# Designing a minibinder against a GNAT family N-acetyltransferase

The target, a GNAT family N-acetyltransferase from Bacillales: MLEVRKAIISDASQVVAVIKNAEESGFMLFSPGERKVSAEAFAKYIDSINRHDKSGIFVACENEQILGYMIVQNEKPQRIAHRAYVVIGVHSKSRGKGVGKALFTYVIEWAKQISLHRLDLTVIATNEVAINLYKKMGFEIEGIKRDSLFIDGEFVDEYYMSILI

The starting minibinder, 79 residues long: MTLEELKDLALDNILDPETMKQILREAQKLSPEDQKDLDEFLDVAYYFNAQIAGDPEFTNKTYEEYKEEILKLVEEDEQ

Co-folded model of the target and the binder:
Amino acid sequence: MLEVRKAIISDASQVVAVIKNAEESGFMLFSPGERKVSAEAFAKYIDSINRHDKSGIFVACENEQILGYMIVQNEKPQRIAHRAYVVIGVHSKSRGKGVGKALFTYVIEWAKQISLHRLDLTVIATNEVAINLYKKMGFEIEGIKRDSLFIDGEFVDEYYMSILI
Amino acid sequence: MTLEELKDLALDNILDPETMKQILREAQKLSPEDQKDLDEFLDVAYYFNAQIAGDPEFTNKTYEEYKEEILKLVEEDEQ
Repeated sequence: MLEVRKAIISDASQVVAVIKNAEESGFMLFSPGERKVSAEAFAKYIDSINRHDKSGIFVACENEQILGYMIVQNEKPQRIAHRAYVVIGVHSKSRGKGVGKALFTYVIEWAKQISLHRLDLTVIATNEVAINLYKKMGFEIEGIKRDSLFIDGEFVDEYYMSILI
Repeated sequence: MTLEELKDLALDNILDPETMKQILREAQKLSPEDQKDLDEFLDVAYYFNAQIAGDPEFTNKTYEEYKEEILKLVEEDEQ
């Protein structure tokens, strides 16, 4: 039974493991091992971001095992304060279990309750699985960030996607 | 500024050089333990903010490289 909730400090080591696993997929901005994220440092990040009223880190878990995460970071300038950017990662062994849908379902409802109006993300254009998930959740492609990444000798586009809630 | 106030300021302003200069100046007034705590937080905050911005100016640098650039700006202002 999947449960989605805000992350707590004791989740840090498991969330870092999911972040590293997601980087190994080849669909993240950073290559495997390019950036280091320690569990101790990440715990401090969880503590701080969750104190903001319109930002946070959420986890999907089953039997105390964290299967995926989502970071929501609210925009501060007044004219765009109704927006938040989202980053999602799902453990490769947990694909096909509805982890991404559960995270988005929870976070979209949470975002409505706190008067966020628009959620944004970017996604590598070749990541068809993720794009299909985002479309099913109601996200729409708003544009193409051309040659945004250079992966394995090839330039790769990203899509800008958003949902109005 | 307190440790928590500096973390709050950095969470979504860490990529702004003027704000980061302020943060590093105030960090010098913290205890060594709090300086380490803040530095670890800043590393993670930089990671996600650089990822979100997607700008090569930030994604091509580690947190430590960025921090050193800002420290040079702090030194220049004090001269």

## The site

The target offers a hydrophobic surface around Phe42, Tyr45 and Ile71, next to a loop carrying Met28, Leu29 and Phe30. Polar and charged target residues surround it, including Arg35, Lys44, Arg51, His52, Gln73, Glu75 and Lys76. The binder lays its third helix across this surface, while its first helix reaches toward the target's His52 and its fourth meets the loop.

Each round applies one or more mutations to the current lead, the best design so far. All structures and outcomes here come from computation, and none from experiment.

## Round 1: Tyr47Glu

The binder's Tyr47, in helix 3, rests against target Ile19, Phe30, Arg35 and Val37 and hydrogen-bonds to Glu23. With glutamate there, the modelled interaction stays about the same, and the starting design remains the lead.

Glu47 keeps only the contact with target Arg35. That arginine also changes partners, losing backbone hydrogen bonds with binder Thr59 and Lys61 but engaging Phe48 and Gln51, which may offset the missing ring.

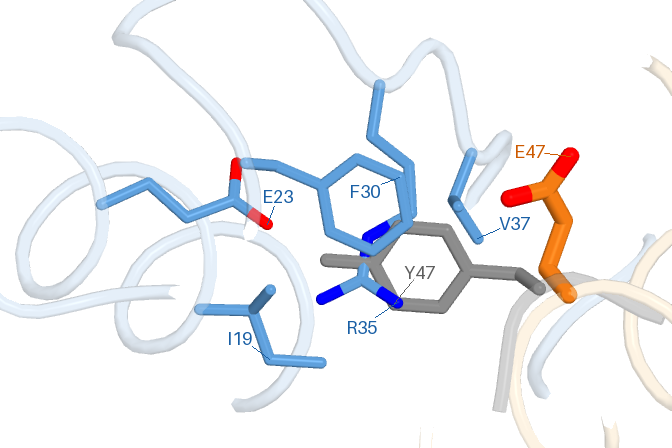
Tyr47Glu, with the old side chain in gray, the new one in orange, and target Ile19, Glu23, Phe30, Arg35 and Val37 in blue. In every panel, a dashed line is a polar contact in that particular model; only those that persist from model to model count as bonds in the text.

## Round 2: Leu11Met and Asn49Ser

Leu11, in the binder's helix 1, touches target Tyr45, Ile49 and His52, while Asn49, in helix 3, hydrogen-bonds to target Gln73. Mutating both makes little difference to the modelled interaction, so neither change is kept.

Met11 adds target Ser48 to the leucine's contacts, whereas the shorter Ser49 hardly reaches Gln73. A few contacts also form elsewhere, and gains and losses may cancel.

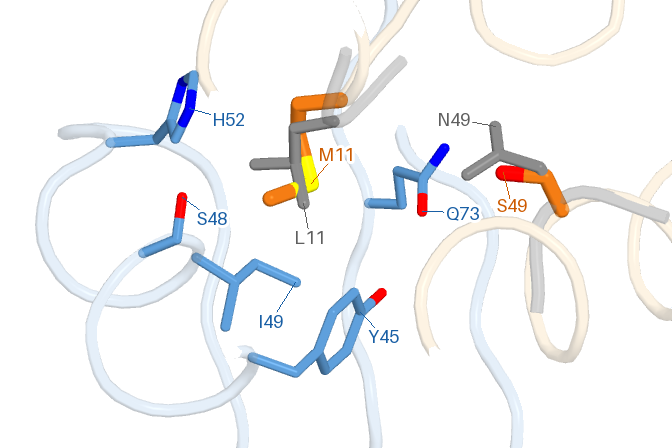
Leu11Met and Asn49Ser beside target Tyr45, Ser48, Ile49, His52 and Gln73.

## Round 3: Asp12Phe

The binder's Asp12, in helix 1, forms a salt bridge with target Lys76. Replacing it with phenylalanine makes the modelled interaction stronger, and this design becomes the current lead.

The ring still touches target Lys76 and also lies against His52 and Gln73. Farther away, binder Gly54 gains a backbone hydrogen bond to target Lys145. Covering more surface is probably worth more here than a charge pair that competes with water.

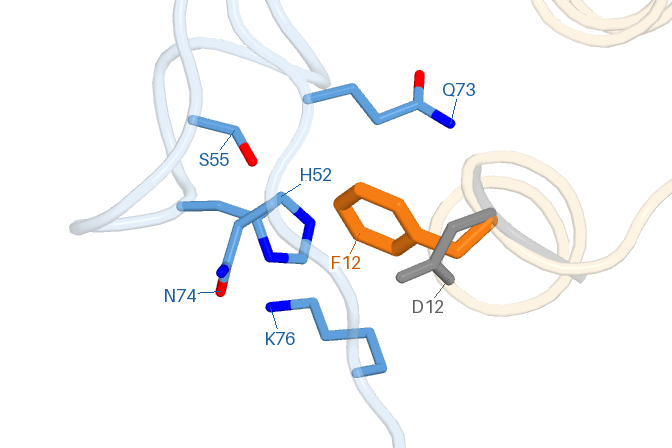
Asp12Phe among target His52, Gln73 and Lys76.

## Round 4: Leu11Ile, Phe12Leu, Phe48Leu and Ala50Lys

In the lead, Leu11 touches target Tyr45 and Ile49, and Phe12 covers His52, Gln73 and Lys76. In helix 3, Phe48 sits against target Ile19, Phe42, Tyr45 and Ile71, while Ala50 grazes Leu29. The modelled interaction gets weaker, and the set is dropped.

Ile11 adds target Ser48 and His52, and Lys50 reaches Phe30. However, Leu12 retains only His52, Leu48 loses Ile19, and binder Asp8 loses its hydrogen bond to His52. Shrinking two aromatic side chains is a plausible cause, though neither is tested alone.

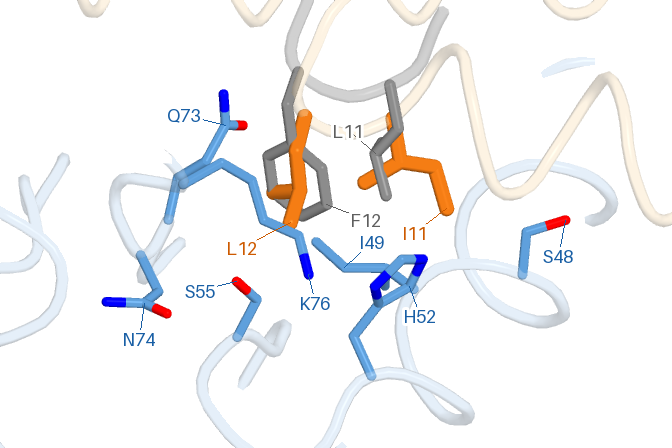
Phe12Leu and Leu11Ile near target Ser48, Ile49, His52, Gln73 and Lys76.

## Round 5: Glu4Arg and Val44Tyr

The binder's Glu4, in helix 1, pairs with target Arg51, and Val44, in helix 3, nestles among target Ala41, Phe42 and Tyr45. The modelled interaction becomes much weaker, and the lead stands.

The variant cannot be placed reliably on the target, so its contacts are unknown. Arg4 might repel Arg51, or tyrosine might be too large for the space valine fills.

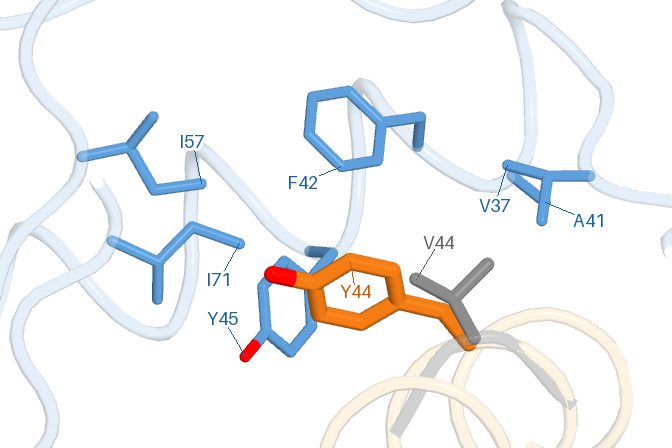
Val44Tyr, laid onto the earlier design's pose, with target Ala41, Phe42 and Tyr45.

## Round 6: Glu4Lys, Phe48Tyr, Asn49Ile and Ile52Phe

These mutations alter Glu4's salt bridge to target Arg51, Phe48's seat in the hydrophobic patch and Asn49's hydrogen bond to target Gln73. The binder's Ile52, also in helix 3, touches target Gln73 and Tyr85. The result is a far weaker modelled interaction, and nothing carries forward.

No dependable binding arrangement emerges. A hydroxyl buried at position 48 or crowding at 52 could be responsible, but the four effects cannot be separated.

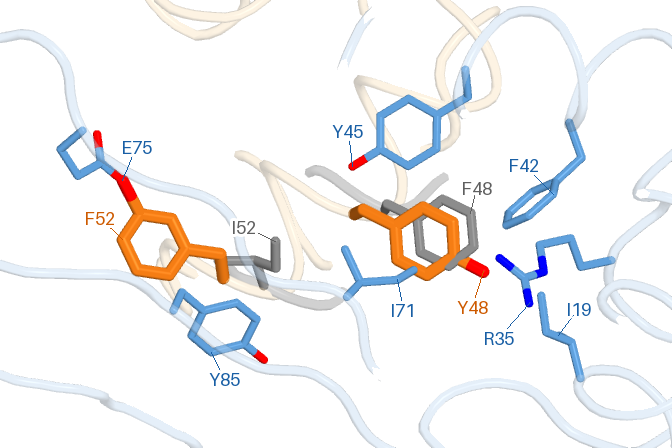
Phe48Tyr and Ile52Phe with target Ile19, Phe42, Tyr45, Ile71 and Tyr85.

## Round 7: Asp8His, Phe12Tyr, Tyr47Ile and Ile52Tyr

In helix 1, binder Asp8 hydrogen-bonds to target His52, which Phe12 also touches. Tyr47 lies against target Phe30 and its neighbours, and Ile52 against Gln73 and Tyr85. Together the mutations weaken the modelled interaction greatly, leaving the lead unchanged.

The binder's position is now uncertain, so contacts offer no explanation. Reshaping several parts of the interface at once may spoil the fit.

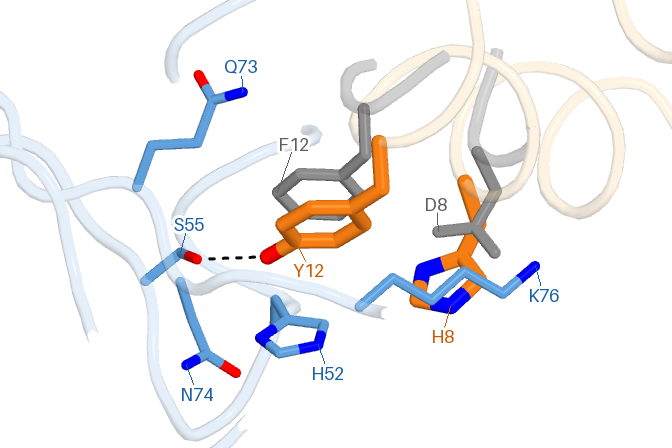
Phe12Tyr and Asp8His near target His52, Gln73 and Lys76.

## Round 8: Asp37Tyr

The binder's Asp37, early in helix 3, makes a salt bridge with target Lys44. Tyrosine gives a weaker modelled interaction and is not adopted.

Tyr37 still touches the lysine but cannot pair with its charge, which likely explains the loss. Compare round 3: that ring found additional partners in exchange for its salt bridge, and this one finds none.

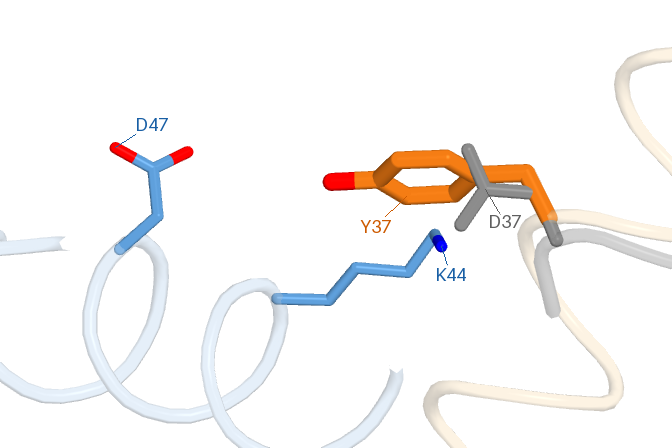
Asp37Tyr beside target Lys44 and Asp47.

## Round 9: Glu40Gln and Phe41Met

One turn along helix 3, the binder's Glu40 also pairs with target Lys44, and Phe41 touches target Lys44, Tyr45 and Ser48. The modelled interaction gets stronger, and both mutations enter the lead.

Gln40 gives up the salt bridge, rests against target Ala41 and Lys44, and hydrogen-bonds to the target's own Glu40. Met41 keeps the ring's partners, while binder Ala45 now meets target Tyr45. A neutral amide may suit a spot between opposite charges, and flexible methionine may let the helix settle closer. Either could account for the gain.

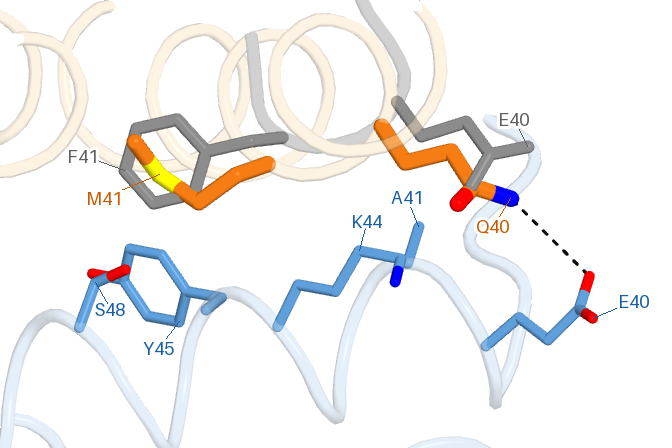
Phe41Met and Glu40Gln with target Glu40, Ala41, Lys44, Tyr45 and Ser48.

## Round 10: Glu4Trp

The binder's Glu4 pairs with target Arg51 but also sits near the like charge of target Asp47. Tryptophan leaves the modelled interaction essentially unchanged, so the lead keeps glutamate.

Trp4 lies against both residues. Attraction and repulsion disappear together, which may explain the even trade.

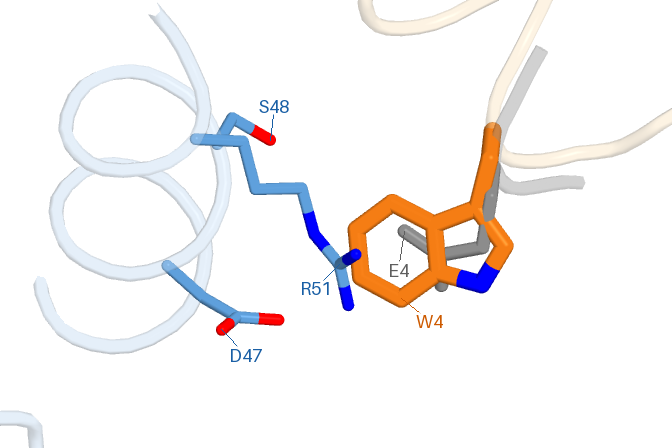
Glu4Trp near target Asp47, Ser48 and Arg51.

## Round 11: Ala45Ile

The binder's Ala45, midway along helix 3, touches target Tyr45. With isoleucine, the modelled interaction is much weaker, and alanine stays.

Ile45 still meets the tyrosine, but binder Leu11, Gln40 and Met41 lose target His52, Ala41 and Ser48, respectively. This suggests that the larger, branched side chain wedges the surfaces apart.

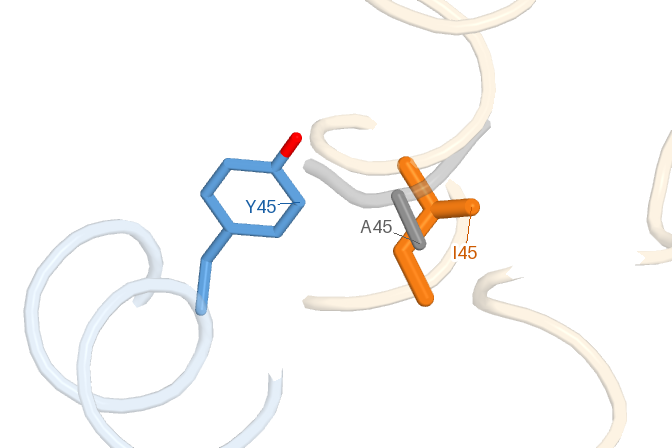
Ala45Ile against target Tyr45.

## Round 12: Phe12Pro, Val44Gly, Ile52Leu and Phe58Val

The lead's Phe12 covers target His52, Ser55, Gln73 and Lys76. Val44 contacts target Ala41, Phe42 and Tyr45, Ile52 contacts Gln73 and Tyr85, and Phe58, in helix 4, has no lasting target partner. The modelled interaction weakens sharply, and all four mutations are discarded.

There is no trustworthy complex to inspect. Proline and glycine both tend to destabilize helices and here also remove packing surface, making them the likeliest causes.

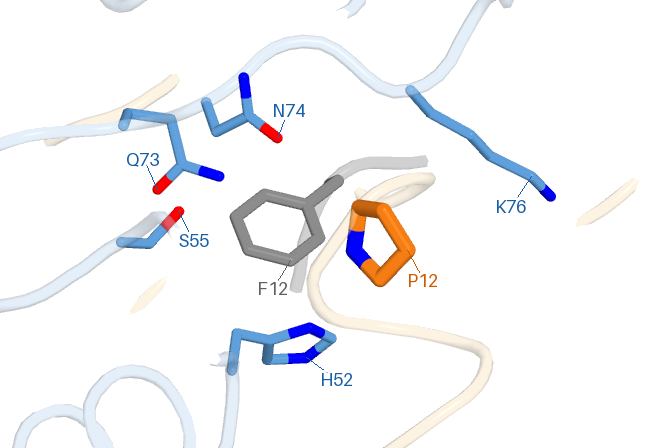
Phe12Pro with target His52, Ser55, Gln73 and Lys76.

## Round 13: Asp8Tyr, Val44Met, Tyr47Trp and Thr59Gln

The binder's Asp8 now pairs with target Arg51 and hydrogen-bonds to His52, while Val44 sits by target Phe42. Tyr47 engages target Glu23, Phe30, Arg35 and Val37, and Thr59, in helix 4, touches Leu29. A much weaker modelled interaction follows, so the lead is retained.

The prediction settles on no clear placement. Every replacement is larger, so crowding is plausible, as is a cost from removing Asp8's charge.

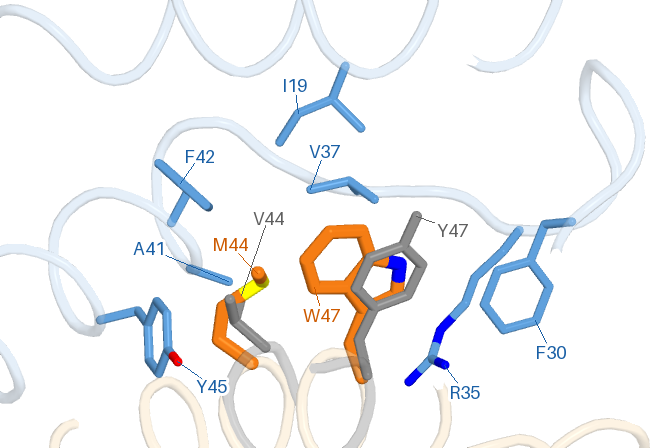
Tyr47Trp and Val44Met among target Phe30, Arg35, Val37, Phe42 and Tyr45.

## Round 14: Lys7Ser, Leu42Met, Gln51Met and Thr59Ser

The binder's Lys7, in helix 1, only brushes target Lys44, Ser48 and Arg51. In helix 3, Leu42 makes no consistent target contact, and Gln51 touches target Leu29, as Thr59 does. This combination strengthens the modelled interaction and becomes the current lead.

Met51 spreads across target Met28, Leu29, Phe30 and Val87, and Ser59 adds a backbone hydrogen bond to Arg35. Ser7 and Met42 make little or no contact. Elsewhere, binder Tyr47 regains target Ile19, and Glu4 touches Arg51 without a salt bridge. Methionine's match to its nonpolar surroundings is the most evident explanation, although no variant isolates it.

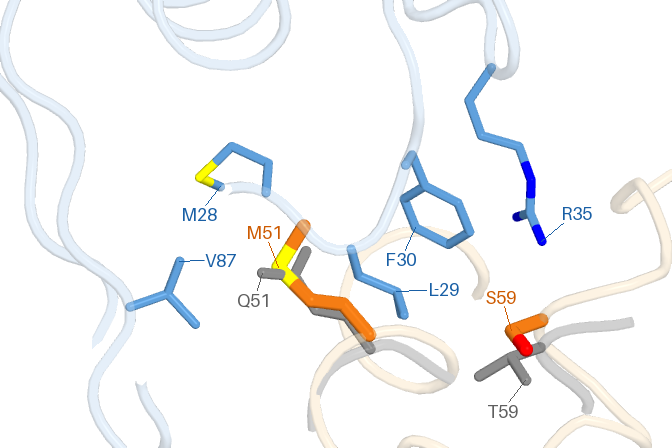
Gln51Met and Thr59Ser with target Met28, Leu29, Phe30, Arg35 and Val87.

## Round 15: Asn49Arg

The binder's Asn49 hydrogen-bonds to target Gln73. With arginine in its place, the modelled interaction grows stronger, and the mutation joins the lead.

Arg49 runs along target Gln73 and forms a salt bridge with Glu75, while binder Phe12 shifts from Gln73 to Asn74. The gain probably comes from a length and charge that both asparagine and round 2's serine lack.

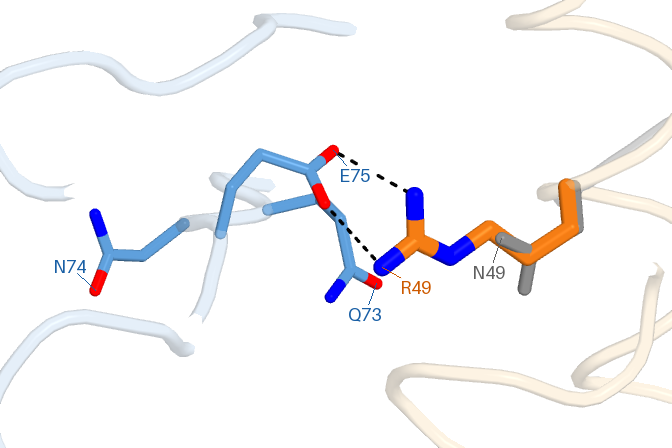
Asn49Arg beside target Gln73, Asn74 and Glu75.

## Round 16: Gln40Tyr, Tyr47Phe, Ile52Arg and Lys61Ala

The binder's Gln40 and Tyr47 hydrogen-bond to target Glu40 and Glu23, respectively. Ile52 touches target Gln73, Tyr85 and Val87, and Lys61, in a binder loop, makes a backbone hydrogen bond to Arg35. The modelled interaction gets far weaker, and the variant is set aside.

All those hydrogen bonds vanish, as does binder Lys36's salt bridge to target Glu40. Tyr40 still touches target Glu40 and Ala41, but Phe47 loses Ile19 and Val37. Arg52 pairs with target Glu75 while giving up Gln73 and Val87. The accumulated losses probably outweigh that new pair.

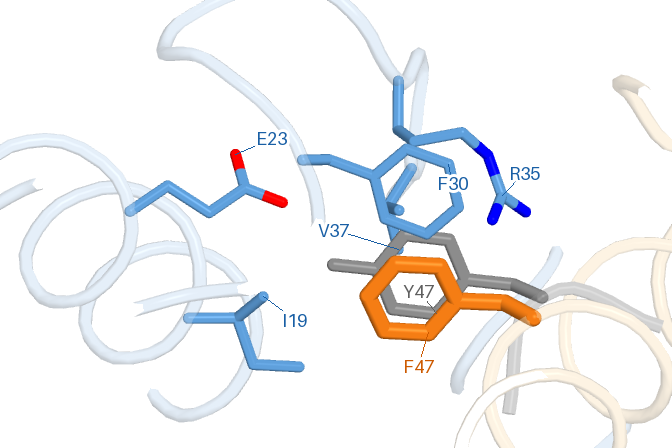
Tyr47Phe among target Ile19, Glu23, Phe30, Arg35 and Val37.

## The resulting design

The best design overall is the lead from round 15: MTLEELSDLALFNILDPETMKQILREAQKLSPEDQKDLDQMMDVAYYFRAMIAGDPEFSNKTYEEYKEEILKLVEEDEQ

It carries Lys7Ser, Asp12Phe, Glu40Gln, Phe41Met, Leu42Met, Asn49Arg, Gln51Met and Thr59Ser. Its modelled interaction is much stronger than the starting design's, and its interface is predicted with confidence.

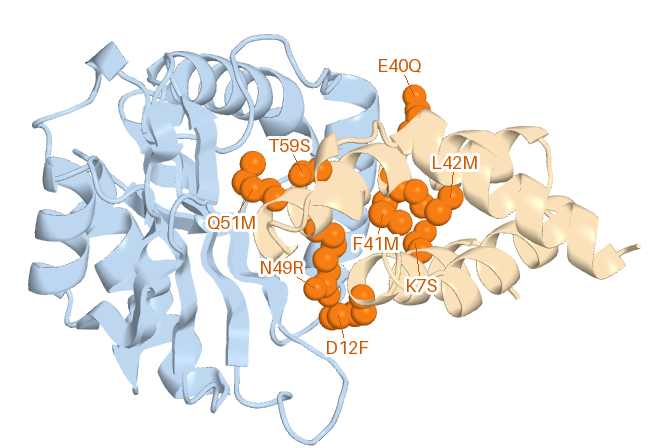
The whole final complex, with the target in pale blue, the binder in pale orange and the mutated side chains as orange spheres.

## What this target wants from a binder

The predictions favor a closely fitted, largely hydrophobic face on helix 3. Binder Val44, Ala45 and Phe48 sit over target Tyr45, with Met41 alongside, while Met51 and Ile52 extend the nonpolar surface toward target Leu29 and Val87. On helix 1, they favor phenylalanine at position 12. Binder Tyr47 makes broad contacts, yet glutamate does about as well there.

Around this core, the predictions favor matched polar partners: aspartate at binder position 37 for target Lys44, arginine at 49 for Glu75 and, less certainly, glutamine at 40 for the target's Glu40.

They argue against a bulky, branched residue at binder position 45 and against removing the charge at 37. Resizing Val44, replacing Phe48 or Ile52, and putting proline or glycine in the contact helices also look risky, though that evidence comes only from combined mutations.